How does a small protein hold on to a surface that is part charged and part oily? Carboxylates give up their water reluctantly unless a polar partner replaces it, while hydrocarbon side chains need a neighbour of matching shape. The target here, a PepSY domain-containing protein from Methyloceanibacter, offers both: a hydrophobic N-terminal stretch and a body rich in aspartate and glutamate.

Target sequence: MRILITAFALMFAMTTASFATDEALTEEQVEGVQTAIKAMGCTVEDTDIEMEKSGYEAEDVVCEDDVQYDVYLDKDFKVTNKVKED

The binder is a nanobody, whose variable loops are called CDR1, CDR2 and CDR3.

Starting design: QVQLQESGGGTVQPGGSLKLSCSAAPEPGYEIHKMGWFRQAPGQEREFVAGIKWKNGKTYYADSVKGRFTISRDNAMNAVYLQMNSVKAEDTAVYYCAARLVDERRRRVLQNAYWGQGTQVTVSS

Co-folded model of the target and the binder:
């Protein structure tokens, strides 16, 4: 006597239970960047944090000199570059 | 999460002018974070041309186009424009509209950029 349905039902459950849903940065990603920016003595808005191929970019970062910077971070939230905006 | 439609490409003589347009139709729950233009000539990497941040309207230009191209927007129409003046042969490329979105509820930028299909600009005598 064969069990004909078990593998078939499992295959449908795996395909139907999975959604490609959340493309926004995660809370962990935003918090990681925010922590690094704060450690520089600067501030940035959550909506100014973007994911890039090699890590993150924080745009319009404001430091104590009232100058805005673009700050680049790697995937471990280490600052790799700081570029003054005009 | 957004439909982008470019228009306005074509052939223009050196020293001439051309205006590109891109309209965005974000799905409910998403807002435009920034929009801009990139270009790609045959055998070259896609390069940044100009961009505008939606929150504050600040504009950004590649050095190669600064003083010749002007980016502008229409907030109500979710549209961005590229006024190309004093065009040169090296401006010949496919021009792509690009956008980044923010998730309204989460207040976080989406991880992906979105691209239009491109519009050809050809500068020739």
């Amino acid at each position: 006597m064969r069990i004909l349905i078990t593998a078939f039902a499992l295959m449908f459950a795996m395909t139907t239970a999975s959604f490609a849903t959340d493309e926004a940065l995660t809370e962990e990603q935003v918090e990681g960047v925010q922590t690094a920016i704060k450690a520089m003595g600067c501030t940035v808005e959550d909506t100014d944090i973007e994911m890039e191929k090699s890590g993150y970019e924080a745009e319009d970062v404001v430091c104590e000199d009232d100058v805005q910077y673009d700050v680049y971070l790697d995937k471990d939230f280490k600052v790799t570059n700081k570029v003054k905006e005009d | 999460q957004v439909q982008l439609q470019e228009s306005g490409g074509g052939t223009v003589q050196p020293g001439g002018s051309l205006k590109l347009s891109c309209s965005a139709a974000p799905e409910p729950g998403y807002e435009i974070h920034k929009m801009g233009w990139f270009r790609q000539a045959p055998g070259q990497e896609r390069e940044f041309v100009a961009g505008i941040k939606w929150k504050n309207g600040k504009t950004y230009y590649a050095d190669s186009v600064k003083g010749r191209f002007t980016i502008s927007r229409d907030n109500a129409m979710n549209a961005v424009y590229l006024q190309m003046n004093s065009v040169k042969a090296e401006d010949t490329a496919v021009y792509y509209c690009a956008a980044r979105l923010v998730d309204e509820r989460r207040r976080r930028v989406l991880q992906n950029a979105y691209w239009g299909q491109g519009t050809q600009v050809t500068v020739s005598s």

All structures and binding outcomes here are computed predictions, and none has been measured. Residues are numbered sequentially along each chain, without an antibody numbering scheme.

At the start, binder Lys34, Lys53, Lys55, Lys58 and Arg100 form salt bridges with target carboxylates, while CDR3 runs along the target loop from Glu23 to Thr26. Each variant makes its substitutions in the best design so far and is compared with it.

## Variant 1: R106G and L110Y

What happens when CDR3 trades Arg106 for glycine and Leu110 for tyrosine?

Result: The pair is predicted to diminish binding. Leu110 packs against target Ala24, which Arg106 only grazes, but the variant has no reliable docked structure to compare. Glycine may loosen the loop, or the tyrosine ring may fit poorly; the two effects cannot be separated. The starting design stays.

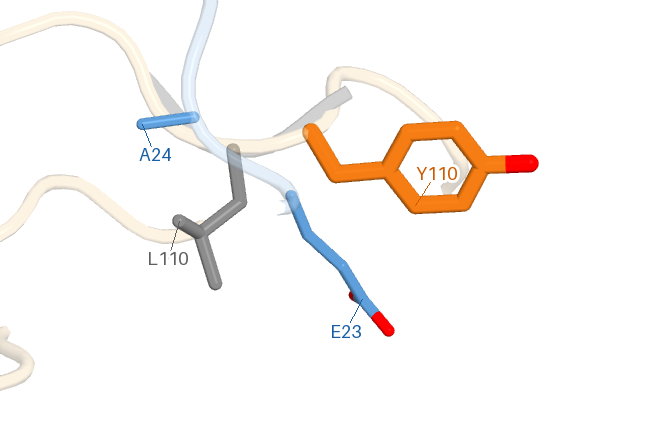
L110Y laid onto the earlier design's pose near Glu23 and Ala24, with the old side chain gray, the new one orange and target residues blue. Dashes in these pictures mark polar contacts in a single prediction; the text counts only contacts that most of the models share.

## Variant 2: L110M

How does methionine alone fare at position 110?

Result: It is predicted to boost binding. Where leucine packs only on target Ala24, methionine reaches Asp22, Glu23 and Ala24, and the backbone of binder Gln111 gains a hydrogen bond to Asp22. An unbranched, flexible chain probably follows this loop more closely. L110M is carried forward.

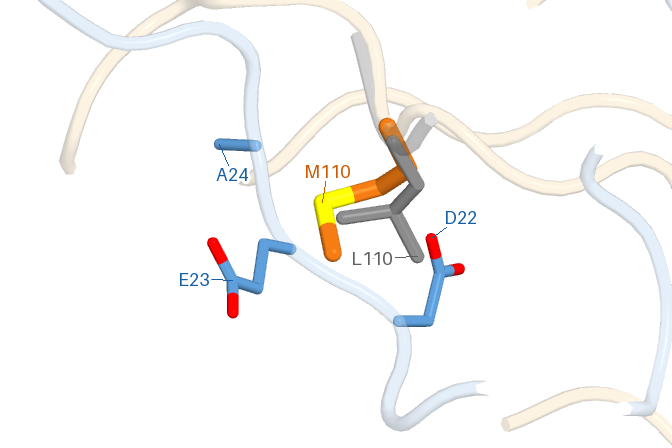
L110M beside target Asp22, Glu23 and Ala24, with the old binder laid onto the new pose.

## Variant 3: G36F

Gly36, in CDR1, lies just within reach of target Phe12. What does an aromatic ring do here?

Result: Predicted binding is essentially unchanged. The phenylalanine finds no lasting target contact. Elsewhere, binder Asn112 gains a hydrogen bond to target Asp22 as Gln111 loses one. The substitution is not kept.

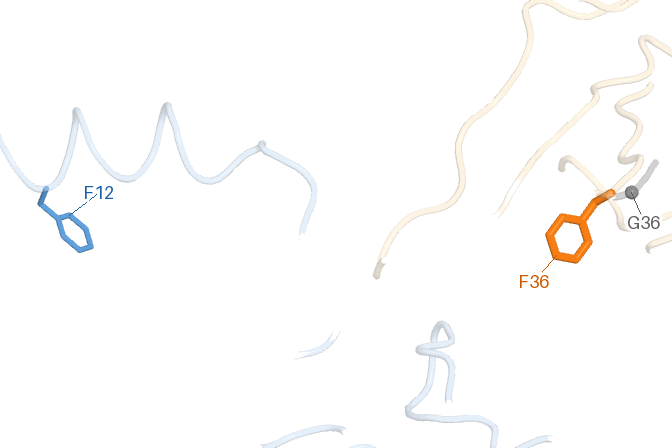
G36F with target Phe12.

## Variant 4: A98L

Ala98, at the base of CDR3, packs on the same Phe12. What if it grows to leucine?

Result: A98L is predicted to diminish binding sharply. The alanine contact gives way to a complex that cannot be modelled with confidence. A likely reading is that a methyl group fits against the ring while leucine crowds it. Alanine stays.

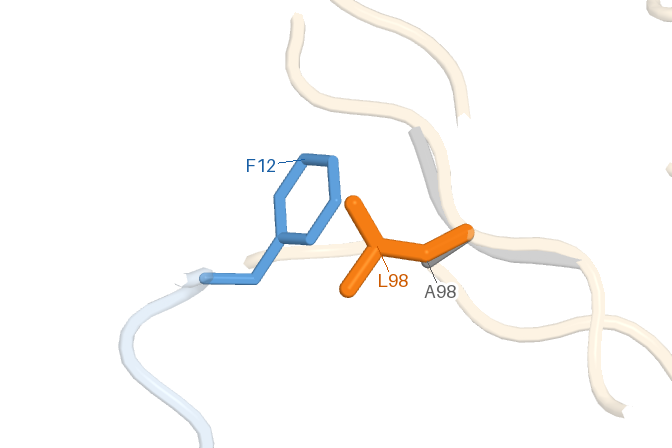
A98L laid onto the earlier design's pose, near target Phe12.

## Variant 5: N112R

What follows from replacing Asn112 in CDR3 with arginine?

Result: A boost in binding is predicted. Asparagine packs on target Asp22 and hydrogen-bonds to it through the binder backbone; arginine packs on both Thr21 and Asp22. Binder Arg108 gains packing on target Leu25 and Glu27, though Gln111 loses its bond to Asp22. Arg112 forms no salt bridge, so the benefit may come from how the loop settles. N112R joins L110M.

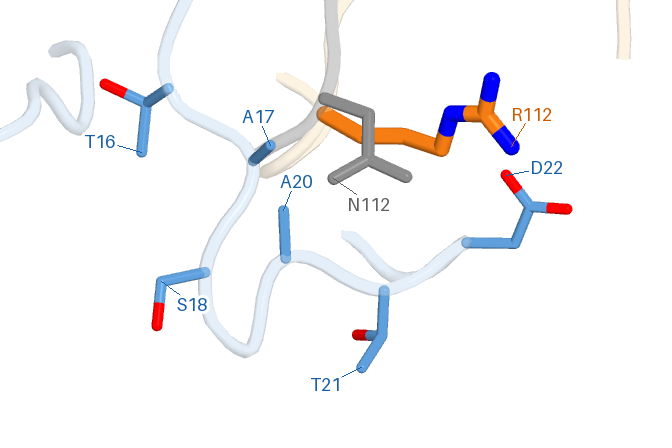
N112R beside the target stretch from Thr16 to Asp22, including Ala20 and Thr21.

## Variant 6: R100T and R106L

Two CDR3 arginines become threonine and leucine. How does the interface respond?

Result: Together they are predicted to boost binding. Arg100 at this stage packs on target Met14 and hydrogen-bonds to the Met51 backbone, whereas Thr100 packs on Met11 and Phe12 in the target's hydrophobic helix. Position 106 only brushes target Ala24 either way. Binder Lys34 gains packing on target Phe8, Lys55 a hydrogen bond to Thr47, and Gln111 packing on Ala24.

A short, uncharged side chain plausibly suits the oily helix, but neither substitution is tested alone. Both are carried forward.

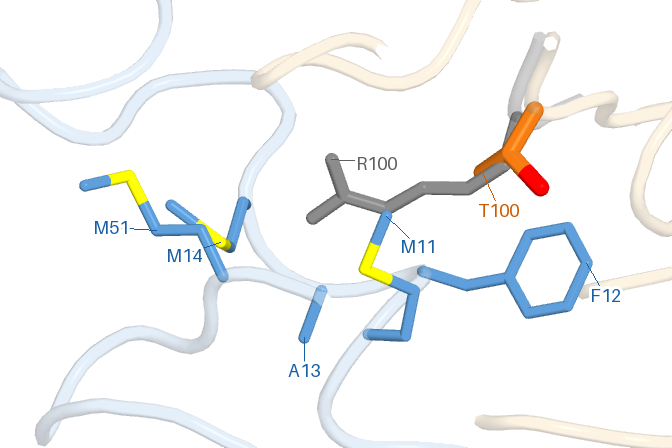
R100T with target Met11, Phe12, Ala13, Met14 and Met51.

## Variant 7: I52W

Ile52, in CDR2, sits at the fringe of target Phe8. Does tryptophan make a difference?

Result: The prediction shows no real change in binding. Despite its size, tryptophan only skims Phe8, as isoleucine does. Ile52 stays.

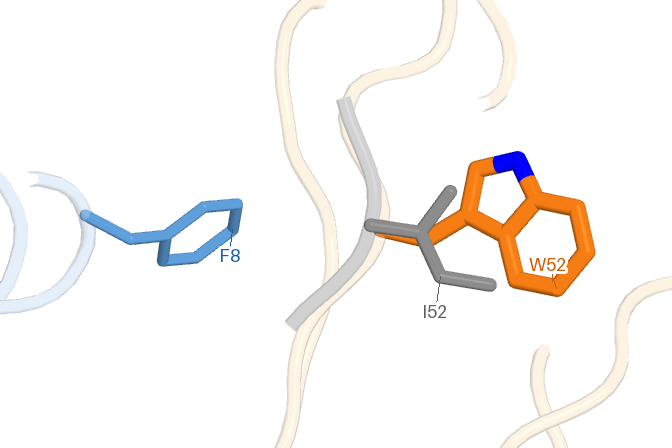
I52W with target Phe8.

## Variant 8: K34I

Lys34, in CDR1, lies between hydrophobic and acidic target residues. What happens with isoleucine there?

Result: K34I is predicted to diminish binding greatly. Lysine packs on target Phe8 and Phe12 and forms salt bridges with Glu50 and Glu59; isoleucine makes only glancing contact with Leu10 and Glu50. Binder Lys55 also loses its bond to target Thr47, and Tyr60 its packing on Phe8. Lysine's hydrocarbon stem and charged tip seem to serve both surfaces at once, and it is retained.

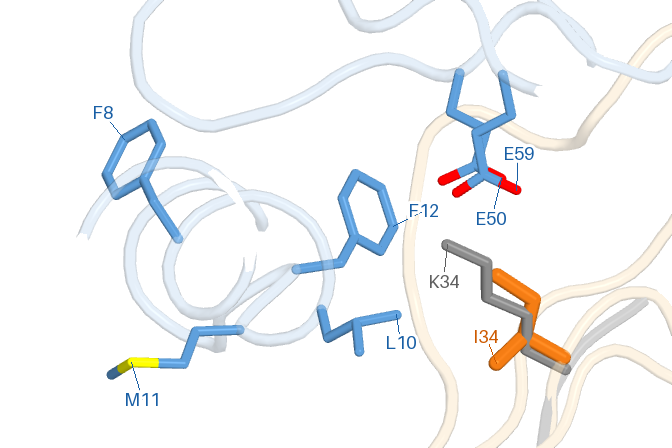
K34I with target Phe8, Leu10, Met11, Phe12, Glu50 and Glu59.

## Variant 9: I52V

What if position 52 shrinks to valine?

Result: Binding is predicted to hold about level. Valine keeps the same marginal contact with target Phe8. With larger and smaller side chains both tolerated, this position appears peripheral. The design remains as it was.

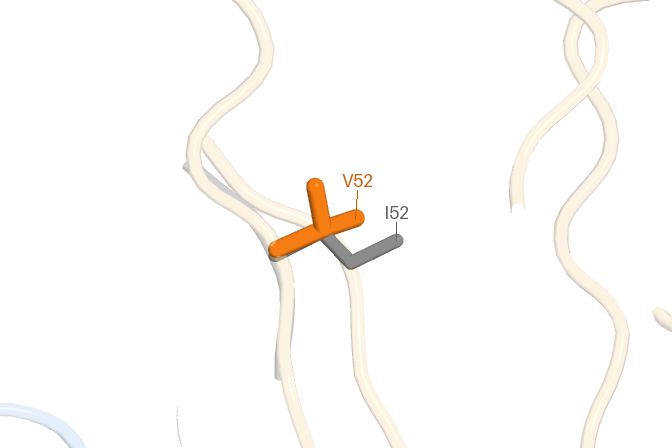
I52V, with no target residue close enough to be drawn.

## Variant 10: K58R and Y60F

In CDR2, Lys58 becomes arginine and Tyr60 loses its hydroxyl. What is the net effect?

Result: Predicted binding hardly moves. Lysine pairs with target Glu85 alone; arginine packs on it and forms salt bridges with Asp60, Asp70 and Glu85. The ring at position 60 shifts from target Phe8 to Met11. Meanwhile, binder His33, Lys34 and Phe48 lose packing on target Glu50, Phe8 and Ala9, respectively. Gains and losses may cancel, and neither substitution is kept.

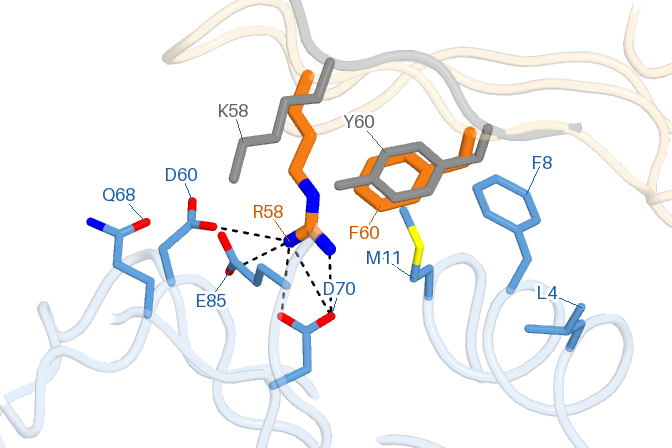
K58R and Y60F with target residues including Phe8, Met11, Asp60, Asp70 and Glu85.

## Variant 11: K34V

How does valine compare with lysine at position 34?

Result: Valine is predicted to diminish binding. It holds no stable target contact, giving up lysine's packing on Phe8 and Phe12 and both salt bridges. Binder Phe48, Lys55 and Thr100 also lose contacts with target Phe8, Thr47 and Met11, respectively. Like isoleucine, valine probably lacks the reach and charge for this spot, though the contacts do not explain its smaller penalty. Lys34 stays.

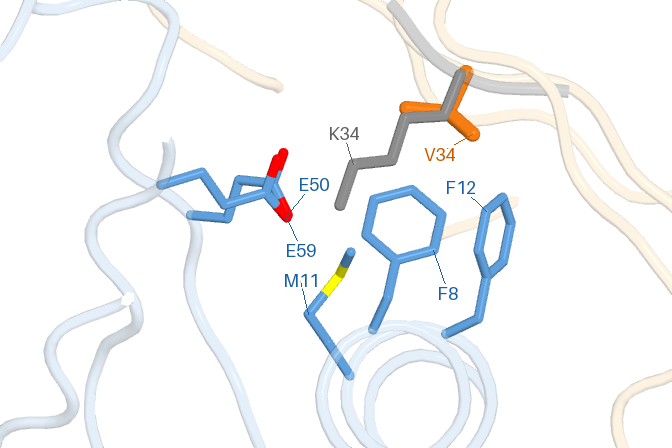
K34V with target Phe8, Met11, Phe12, Glu50 and Glu59.

## Variant 12: G36I

What does a branched aliphatic side chain do in place of Gly36?

Result: No appreciable change in binding is predicted. Glycine's faint contact with target Phe12 disappears, and isoleucine makes no consistent one. Binder Lys34 and Phe48 lose packing on target Phe8, and Lys55 its bond to Thr47, so not every lost contact carries a visible cost. Glycine is retained.

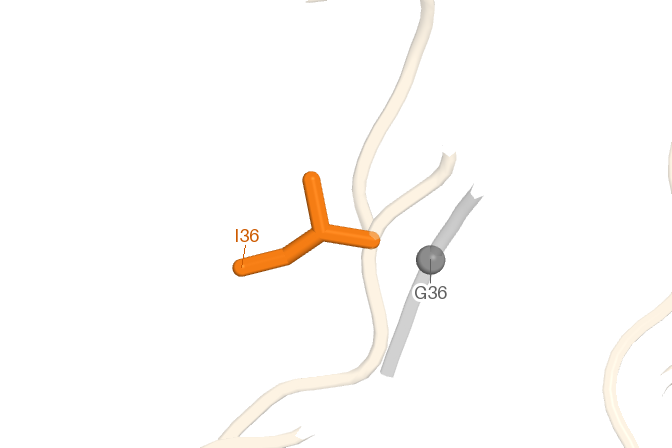
G36I, with no target residue near enough to be drawn.

## Variant 13: R112T

What happens when Arg112 becomes a small, neutral threonine?

Result: Binding is predicted to stay much the same. Arginine now packs on target Ala20, Thr21 and Asp22, and threonine on Thr21 alone. Binder Lys34 gains a hydrogen bond to the target Phe8 backbone, while His33 loses packing on Glu50. Neither length nor charge seems essential at 112, and the contacts leave arginine's earlier advantage over asparagine unexplained. Arg112 stays.

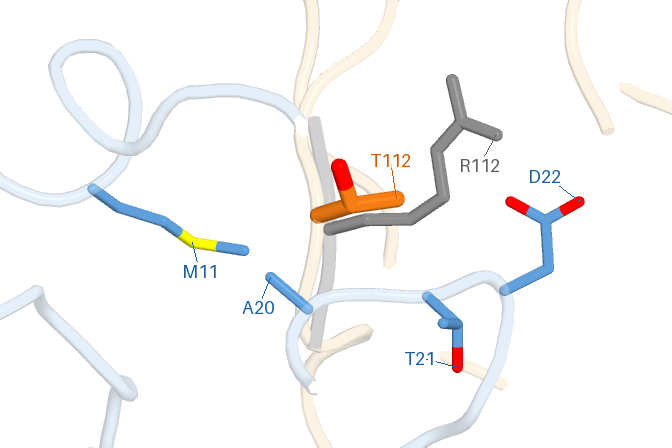
R112T with target Met11, Ala20, Thr21 and Asp22.

## Variant 14: G36P and V102Y

What comes of proline at position 36 together with tyrosine at CDR3 position 102?

Result: The combination is predicted to diminish binding severely. Pro36 lacks glycine's light touch on target Phe12, while Tyr102 packs on target Thr47 as valine does. The binder shifts position, losing the His33 hydrogen bond to target Glu50, Lys34 packing on Phe8 and Phe38 packing on Phe12. Proline may distort the backbone, or tyrosine may push the partners out of register. Both are dropped.

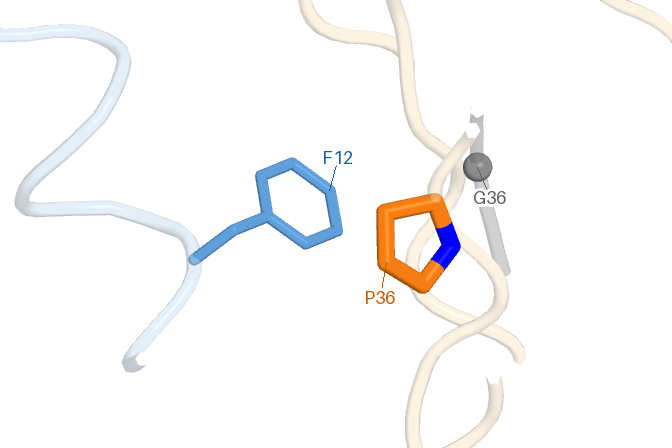
G36P with target Phe12.

## Variant 15: K34R and R108K

Lys34 and CDR3's Arg108 exchange residue types, each keeping its charge. Does it matter?

Result: The exchange is predicted to diminish binding. Arg34 keeps lysine's packing and both salt bridges, and adds target Met11. Lys108 still packs on target Thr26 and Val30 but loses arginine's Glu27 contact and its hydrogen bond to the Leu25 backbone. Binder Lys55 also loses its bond to target Thr47. The contacts point toward position 108, although the bulkier Arg34 could contribute. Neither is kept.

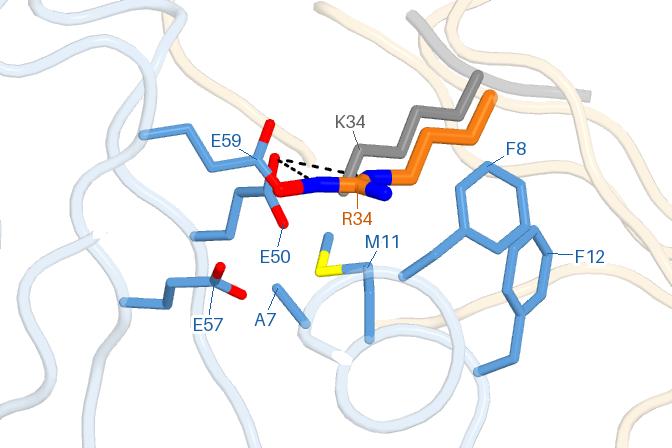
K34R with target residues including Phe8, Met11, Phe12, Glu50 and Glu59.

## Variant 16: Q111R

Gln111, in CDR3, lies against target Glu23. What does a positive charge do here?

Result: Q111R leaves predicted binding about even. Both residues pack on target Glu23, Ala24, Leu25 and Met51 and share a backbone-to-backbone hydrogen bond with Glu23. Arginine adds a salt bridge to Glu23 but gives up glutamine's hydrogen bonds to Thr21, Gln29 and the Ala24 backbone. Binder Lys34 gains a bond to the target Phe8 backbone. The trade appears balanced, and glutamine stays.

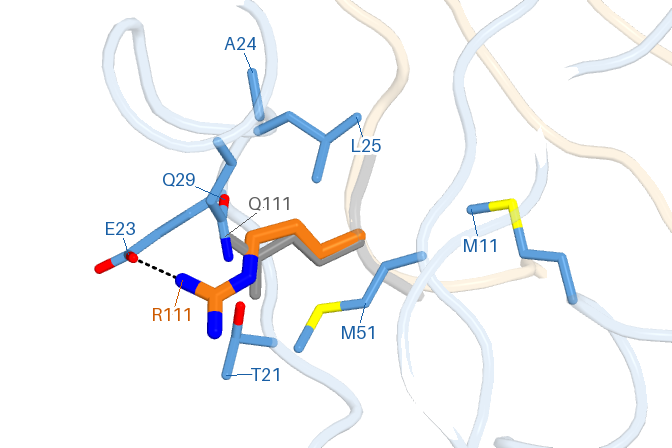
Q111R with target residues including Thr21, Glu23, Ala24, Leu25, Gln29 and Met51.

## What this target wants

The best design overall is variant 6, carrying R100T, R106L, L110M and N112R. It is predicted to bind far more strongly than the starting design, with a confidently modelled interface.

Final design: QVQLQESGGGTVQPGGSLKLSCSAAPEPGYEIHKMGWFRQAPGQEREFVAGIKWKNGKTYYADSVKGRFTISRDNAMNAVYLQMNSVKAEDTAVYYCAATLVDERLRRVMQRAYWGQGTQVTVSS

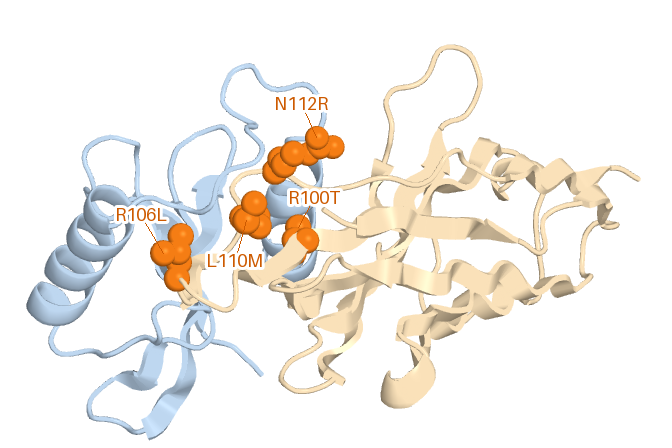
The whole final complex, with the target pale blue, the binder pale orange and side chains that differ from the start as orange spheres.

The predictions favor a binder that serves three surfaces. Against the target's hydrophobic helix, especially Phe8, Met11 and Phe12, they favor compact Ala98 and Thr100, flanked by the binder's aromatic Phe38, Phe48, Tyr60 and Trp115.

At the target's acidic patch, they favor long, positive side chains. Binder Lys34 links the helix to Glu50 and Glu59, while Lys53, Lys55 and Lys58 pair with Glu45, Asp48, Glu59, Asp60 and Glu85.

Along the target stretch from Ala20 to Val30, they favor a closely fitting CDR3: arginine at 108, backbone hydrogen bonds from Val109 and Gln111, flexible methionine at 110, and arginine or threonine at 112.

They disfavor branched hydrophobic residues at 34, leucine's bulk at 98, and the pairs R106G with L110Y, G36P with V102Y, and K34R with R108K. Added bulk at 36 or 52 brings no predicted gain, and neither do new salt bridges that come at the cost of other contacts.